Student: The target is a TIGR04076 family protein from unclassified Candidatus Bathyarchaeota, possibly a single domain of it: MKSYKLIGKIVKVEGECVARHHIGEEFDLTLYSEKADKFPRTPNVCGFLYNAIFPYLVALQFGGVFSWEKDKDKFLAGCPDNYKVVIEIRRVRT

The starting binder is a nanobody, numbered sequentially along its chain: EVQLVESGGGTVQPGGSLRLSCEVSGTTKKIISMGWDRQAPGKQRELVATIRIDGSEHYADSVKGRFAISRDKDKNTVYLEMNNLKPEDTAVYYCDVLLAVGPPGPVAHSWGQGTQVTVSS

The predicted pose of the binder on its target:
Amino acid sequence: MKSYKLIGKIVKVEGECVARHHIGEEFDLTLYSEKADKFPRTPNVCGFLYNAIFPYLVALQFGGVFSWEKDKDKFLAGCPDNYKVVIEIRRVRT
Amino acid sequence: EVQLVESGGGTVQPGGSLRLSCEVSGTTKKIISMGWDRQAPGKQRELVATIRIDGSEHYADSVKGRFAISRDKDKNTVYLEMNNLKPEDTAVYYCDVLLAVGPPGPVAHSWGQGTQVTVSS
């Protein structure tokens, strides 16, 4: 089975983020590894942003692809607060 | 494929003005926002201004009151009026667009090639 690491990076912030995110913050968003003997805890990321992207994290973790993304190992999304924060998630093979 | 074509950069003296333009084409996707970033040598790229499709505007604190963003509703063209320019404004200015893709939430984000703005005496 393929093993993936998911790395998130804040790439855009319009105005002020109530959760205090800033451009350049990075997060390990990996949900699961067949090789690991534990599950990672949720990183320090806005709960509303995390909830909004979670279904896509699951798809990425388990080998999914998105038809709107040219790079199959990349996903980009805006937060529920009117897209004020944009996060890029990259899937990295381990 | 989305295309962004920037123009209007150049060299001006302190206190001068420039108007940047960017035409966004090659997409039928819904535009969430258009805007401008800048990057000075040795510094990180920073957001300068954005305008949303509903006309709402956002500015970096460093440019508030001096810069004005606007759009041409007919052409998907965004403008940046830069007044009272300072040496600190010297940078490559990049036009950008944020597009809605797929279900609600996912986006595409694209930048142009950049246009140089130099403020020097």

Tutor: Every structure and binding outcome here is a prediction drawn from a modelled interface, not a measurement.

Student: In the first trial, is S33D predicted to enhance binding?

Tutor: No, it is predicted to reduce it. The binder's Ser33, in CDR1, only grazes the target's Lys12. With aspartate there, no reliable bound arrangement emerges, so the contacts cannot tell us why. The starting design remains our template.

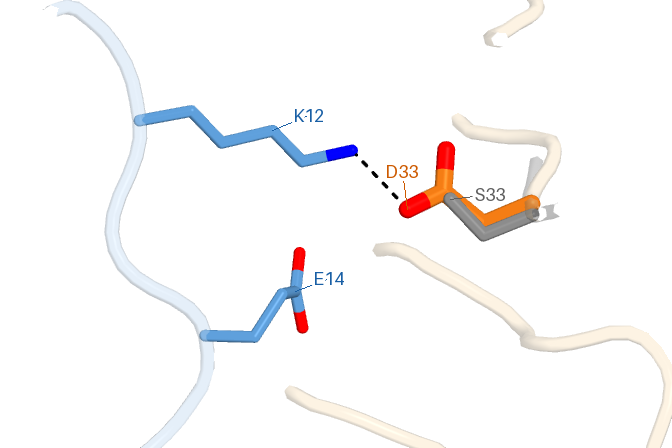
S33D beside the target's Lys12 and Glu14, with the old side chain gray, the new one orange and target residues blue. Only one of the repeated predictions is pictured each time, with dashes for its possible hydrogen bonds; the description keeps to bonds found in a majority of the models.

Student: Were the binder to carry H58R, how would it fare against the template?

Tutor: Likely on par, by prediction. The binder's His58, in CDR2, rests against the target's Glu14. Arginine also reaches the target's Gly15, but forms no salt bridge, which may be why its charge brings no advantage.

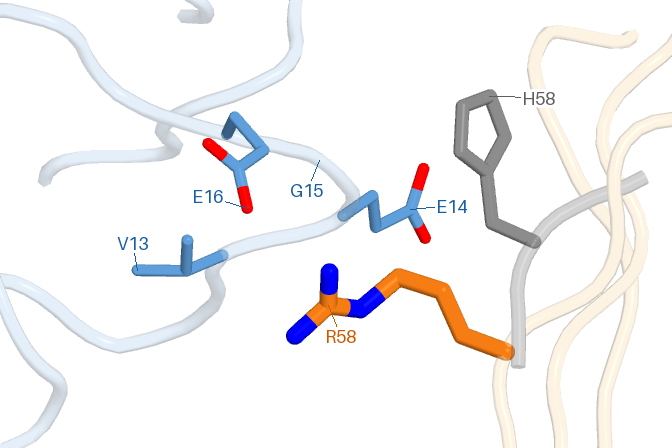
H58R with the target's Val13, Glu14, Gly15 and Glu16.

Student: Is the G105A variant a tighter or a looser binder in the model?

Tutor: Looser, as modelled. The binder's Gly105, in CDR3, hydrogen-bonds through its backbone to the target's Gly78 and Tyr83. The alanine variant cannot be placed on the target with confidence, so the cause stays open.

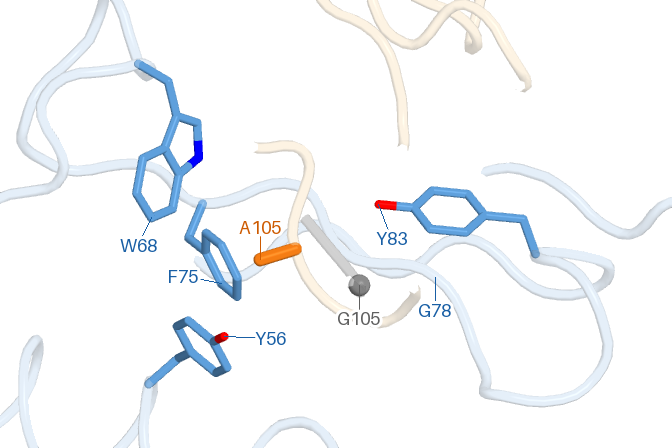
G105A with the target's Tyr56, Trp68, Phe75, Gly78 and Tyr83.

Student: Does V101I enhance predicted binding?

Tutor: No, predicted binding is about the same. Both side chains at this CDR3 position lean on the target's Trp68. Nearby, the binder's Pro104 gains a backbone hydrogen bond to the target's Tyr56, while its Pro103 loses contact with Tyr56 and Trp68. The loop seems to trade one hold for another.

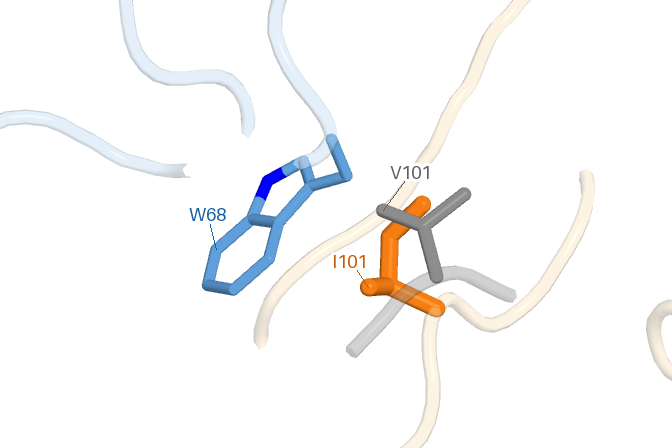
V101I next to the target's Trp68.

Student: How would a binder carrying G102V fare?

Tutor: It is expected to match the template. The binder's Gly102 scarcely meets the target's Trp68, whereas valine sits against it. But the binder's Pro103 again leaves the target's Tyr56 and Trp68, and its Gly105 loses the bond to Tyr83, perhaps cancelling the gain.

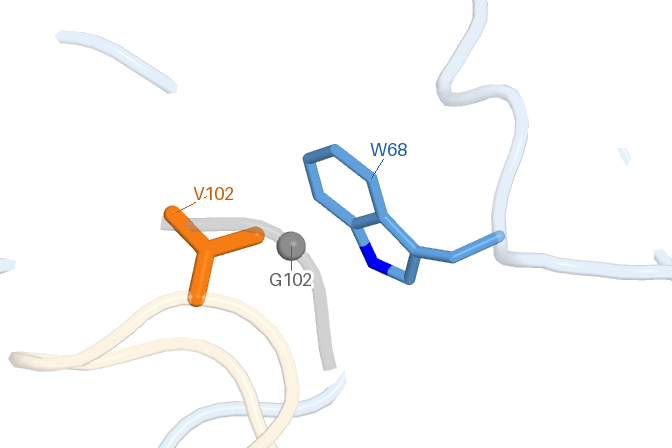
G102V next to the target's Trp68.

Student: Relative to the template, is P106L tighter or looser?

Tutor: Tighter, the model predicts. The binder's Pro106, in CDR3, lies among the target's Tyr56, Trp68 and Phe75. Leucine keeps these partners and extends to Phe66 and Ala77, so it probably fills this aromatic pocket more fully. The binder's Pro104 also gains a backbone bond to Tyr56, while Gly105 loses its bond to Tyr83. P106L joins the template.

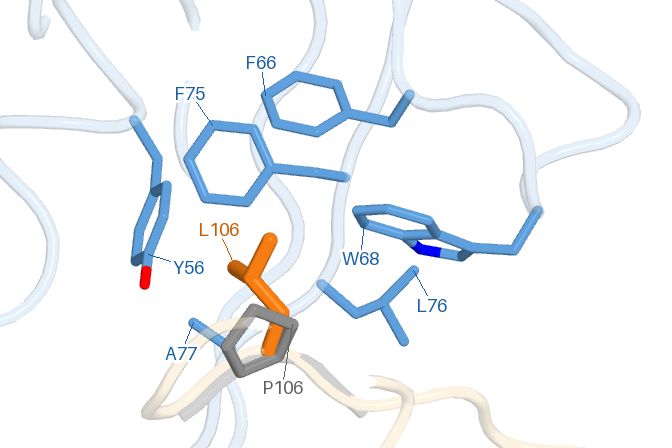
P106L among the target's Tyr56, Phe66, Trp68, Phe75, Leu76 and Ala77.

Student: Is G105F expected to enhance binding?

Tutor: Yes, predicted binding improves. Phenylalanine preserves glycine's backbone hydrogen bond to the target's Gly78 and adds contact with its Ala52 and Pro80. Covering that nonpolar surface plausibly supplies the gain. Alanine fared worse here, but it is much shorter and was tried with Pro106 still in the binder. G105F is carried forward.

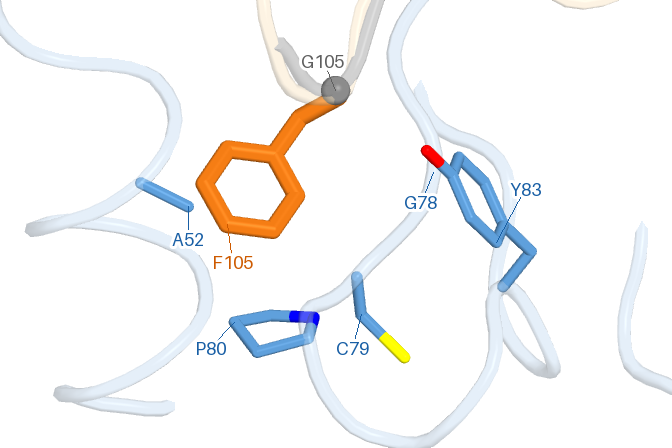
G105F with the target's Ala52, Gly78, Cys79, Pro80 and Tyr83.

Student: Were the binder to carry L98E, how would it compare?

Tutor: Far worse, by prediction. The binder's Leu98, in CDR3, makes a hydrophobic contact with the target's Val86. Glutamate abandons that for a salt bridge with the target's Lys12, while the binder's Asp96 loses its own bridge to that lysine and Arg52 loses a hydrogen bond to the target's Asn82. The new charge seems merely to displace an existing pairing, at the cost of nonpolar contact.

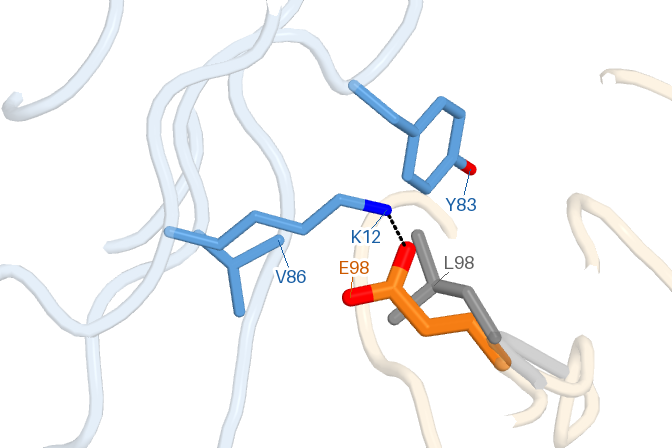
L98E with the target's Lys12, Tyr83 and Val86.

Student: Does H58N make a tighter or a looser binder?

Tutor: Neither; predicted affinity is level with the template. Asparagine lies against the target's Glu14 as histidine does. Taken with the arginine trial, this suggests that the position accepts varied polar side chains.

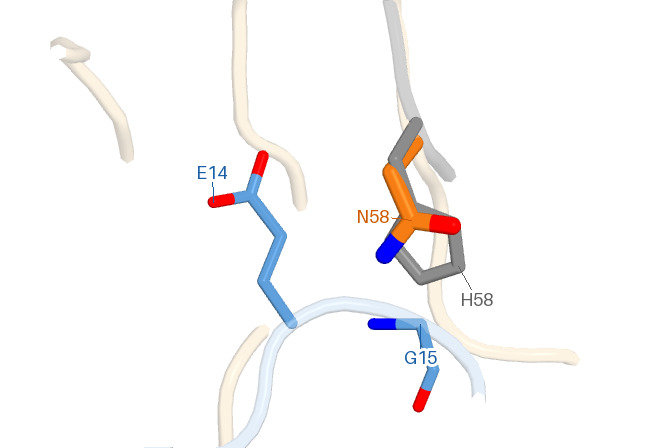
H58N beside the target's Glu14 and Gly15.

Student: Does L106M enhance binding in the model?

Tutor: No, modelled binding is essentially unchanged. Methionine meets the same target residues as leucine: Tyr56, Phe66, Trp68 and Phe75. Both are flexible, nonpolar and similar in size, which probably makes them interchangeable here. The template keeps leucine.

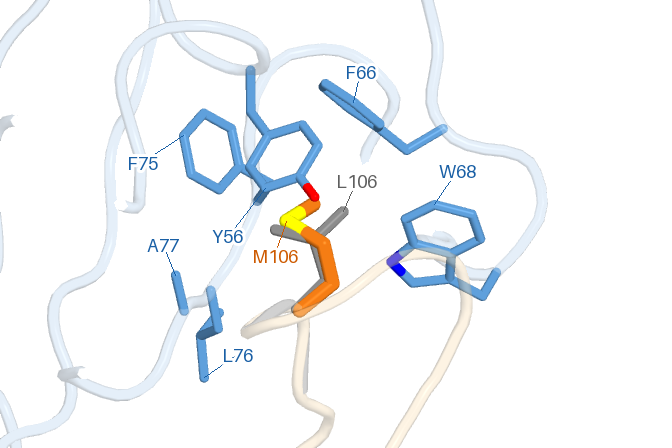
L106M among the target's Tyr56, Phe66, Trp68, Phe75, Leu76 and Ala77.

Student: How would the binder fare with L106H?

Tutor: It is predicted to do worse. Histidine hydrogen-bonds to the target's Glu69 and the backbone of Leu76, but of leucine's aromatic partners it keeps only Phe75. The binder's Val101 also comes away from the target's Trp68. Polar bonds apparently cannot repay the lost hydrophobic contact.

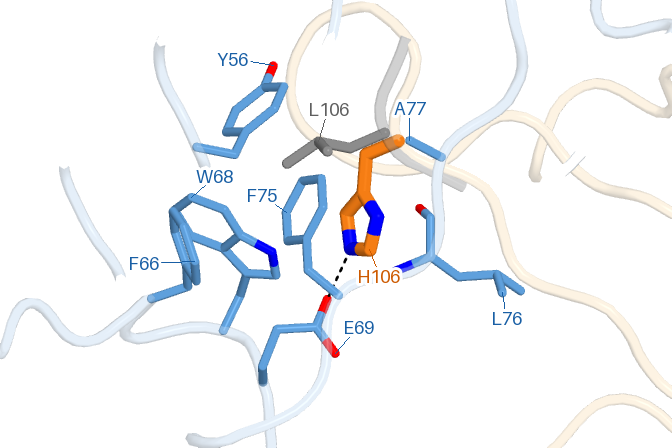
L106H with the target's Tyr56, Phe66, Trp68, Glu69, Phe75 and Leu76.

Student: And is L106W tighter or looser than the template?

Tutor: Much looser, as predicted. Tryptophan keeps leucine's aromatic partners and adds a hydrogen bond to the target's Glu69. Yet the binder's Val101 loses the target's Trp68, its Arg52 loses a bond to Asn82, and its Glu1 loses a salt bridge to Lys70. The bulky, rigid ring may fit only by disturbing the rest of the interface.

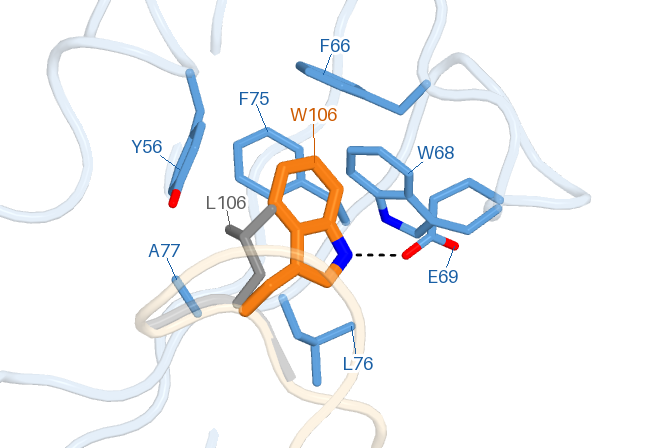
L106W with the target's Tyr56, Phe66, Trp68, Glu69, Phe75 and Leu76.

Student: Is F105W predicted to enhance binding?

Tutor: No, the prediction is about level. Tryptophan retains phenylalanine's contacts with the target's Ala52 and Pro80 and the backbone bond to Gly78, and also reaches Cys79 and Tyr83. There seems to be room for a larger ring, though the contacts don't explain why it brings no gain. Phenylalanine stays.

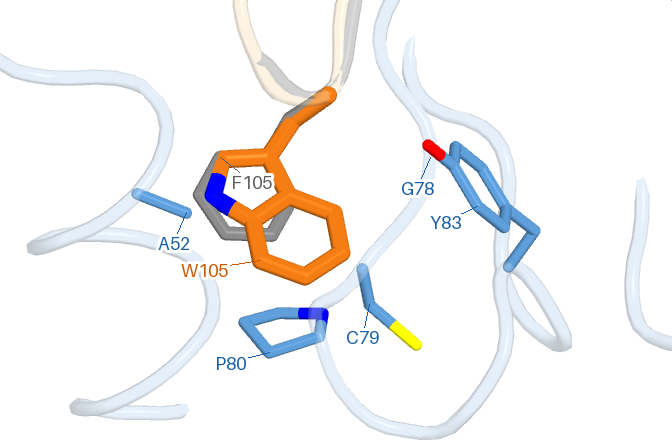
F105W with the target's Ala52, Gly78, Cys79, Pro80 and Tyr83.

Student: Were the binder to carry R52I, how would it do?

Tutor: Worse than the template, the model expects. The binder's Arg52, in CDR2, forms a salt bridge with the target's Glu14 and hydrogen-bonds to both the side chain and backbone of Asn82. Isoleucine can make none of those bonds and hardly reaches either residue. The binder's Asp54 picks up a bond to Asn82, apparently not enough to compensate.

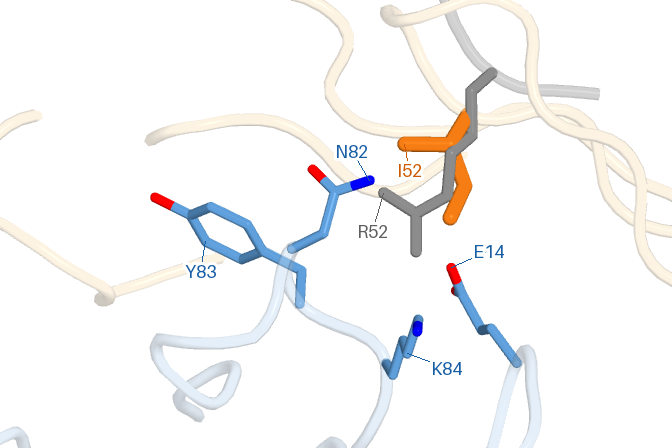
R52I with the target's Glu14, Asn82, Tyr83 and Lys84.

Student: Is R52D a tighter or a looser binder?

Tutor: Looser, by prediction. Aspartate gives up arginine's bonds and puts a negative charge near the target's Glu14, where repulsion is likely. It does form a salt bridge with the target's Lys12, but the binder's Asp96 loses its own, much as with L98E.

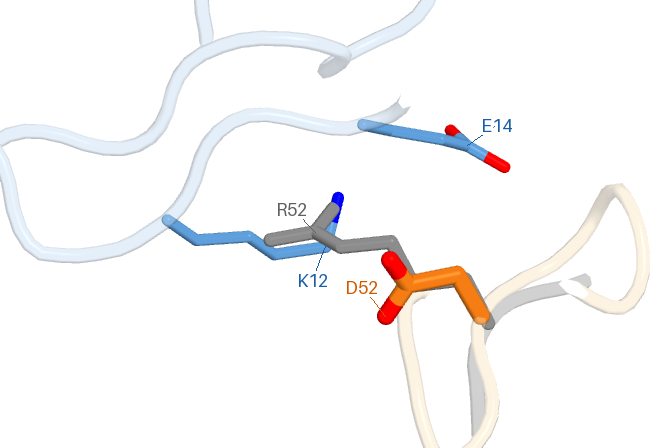
R52D near the target's Lys12 and Glu14, with the old binder laid onto the new pose.

Student: Does R52L enhance modelled binding?

Tutor: No, it reduces modelled binding. Like isoleucine, leucine only brushes the target's Glu14 and Asn82, and the binder's Asp54 again bonds to Asn82. Each replacement lacks arginine's reach, positive charge and hydrogen-bond donors, which probably explains the shared outcome.

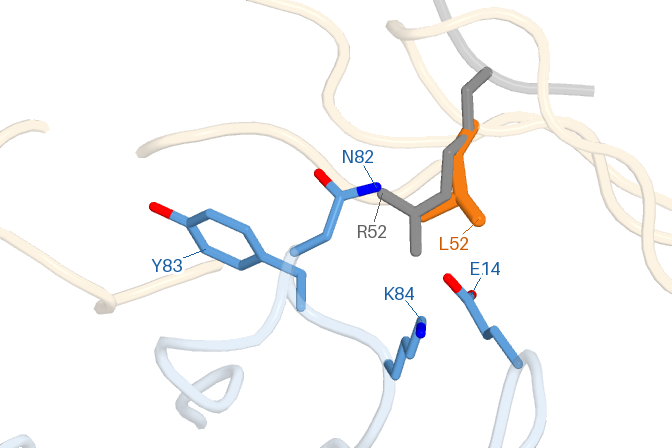
R52L with the target's Glu14, Asn82, Tyr83 and Lys84.

Student: How would a binder with H109L fare?

Tutor: Better than the template, in the prediction. The binder's His109, in CDR3, makes only glancing contact with the target's Lys12 and Leu76. Leucine settles against Lys12, plausibly along the nonpolar stem of its side chain, and leaves the salt bridge from the binder's Asp96 intact. H109L enters the template.

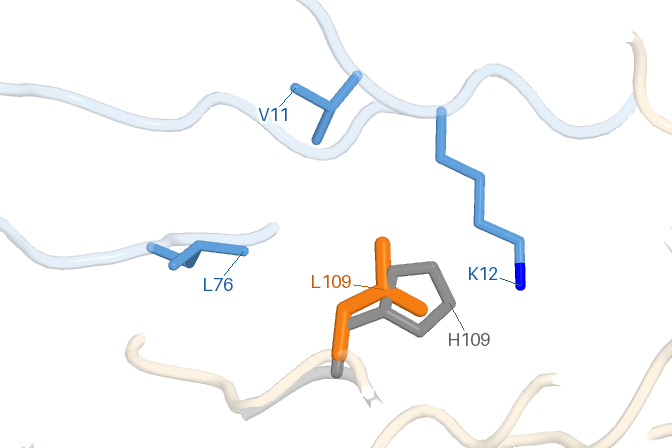
H109L with the target's Val11, Lys12 and Leu76.

Student: Which design comes out best overall?

Tutor: The one combining P106L, G105F and H109L. It is predicted to bind far better than the start, with moderate confidence in the modelled interface.

Its sequence is: EVQLVESGGGTVQPGGSLRLSCEVSGTTKKIISMGWDRQAPGKQRELVATIRIDGSEHYADSVKGRFAISRDKDKNTVYLEMNNLKPEDTAVYYCDVLLAVGPPFLVALSWGQGTQVTVSS

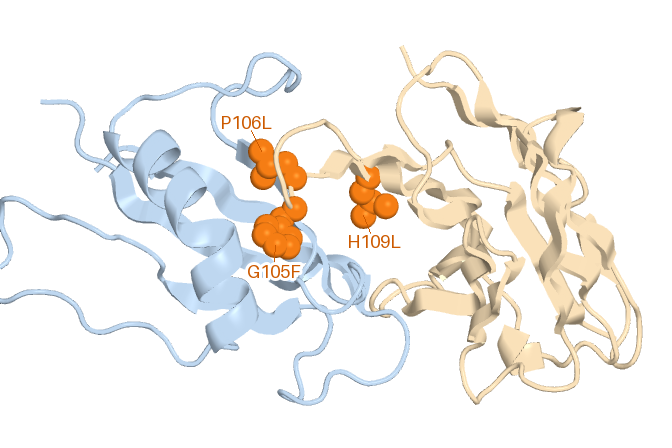
The whole final complex, with the target pale blue, the binder pale orange and the side chains changed by G105F, P106L and H109L as orange spheres.

Student: So what does this target want from a binder?

Tutor: The predictions favor a largely nonpolar CDR3. Binder position 106 suits leucine or methionine, in the pocket formed by the target's Tyr56, Phe66, Trp68 and Phe75. Position 105 suits phenylalanine or tryptophan, against the target's Ala52 and Pro80. Leucine is favored at 98, against the target's Val86, and at 109, against its Lys12.

The favored models also keep polar anchors: the binder's Arg52 with the target's Glu14 and Asn82, its Asp96 with Lys12, and backbone bonds from its positions 105 and 107 to Gly78 and Leu76. Binder positions 58, 101 and 102 tolerate the swaps tried, without benefit.

The predictions disfavor histidine or tryptophan at 106, nonpolar or acidic replacements for Arg52, and glutamate at 98. Aspartate at 33 and alanine at 105 also fare worse in the starting design, for reasons the models leave unclear.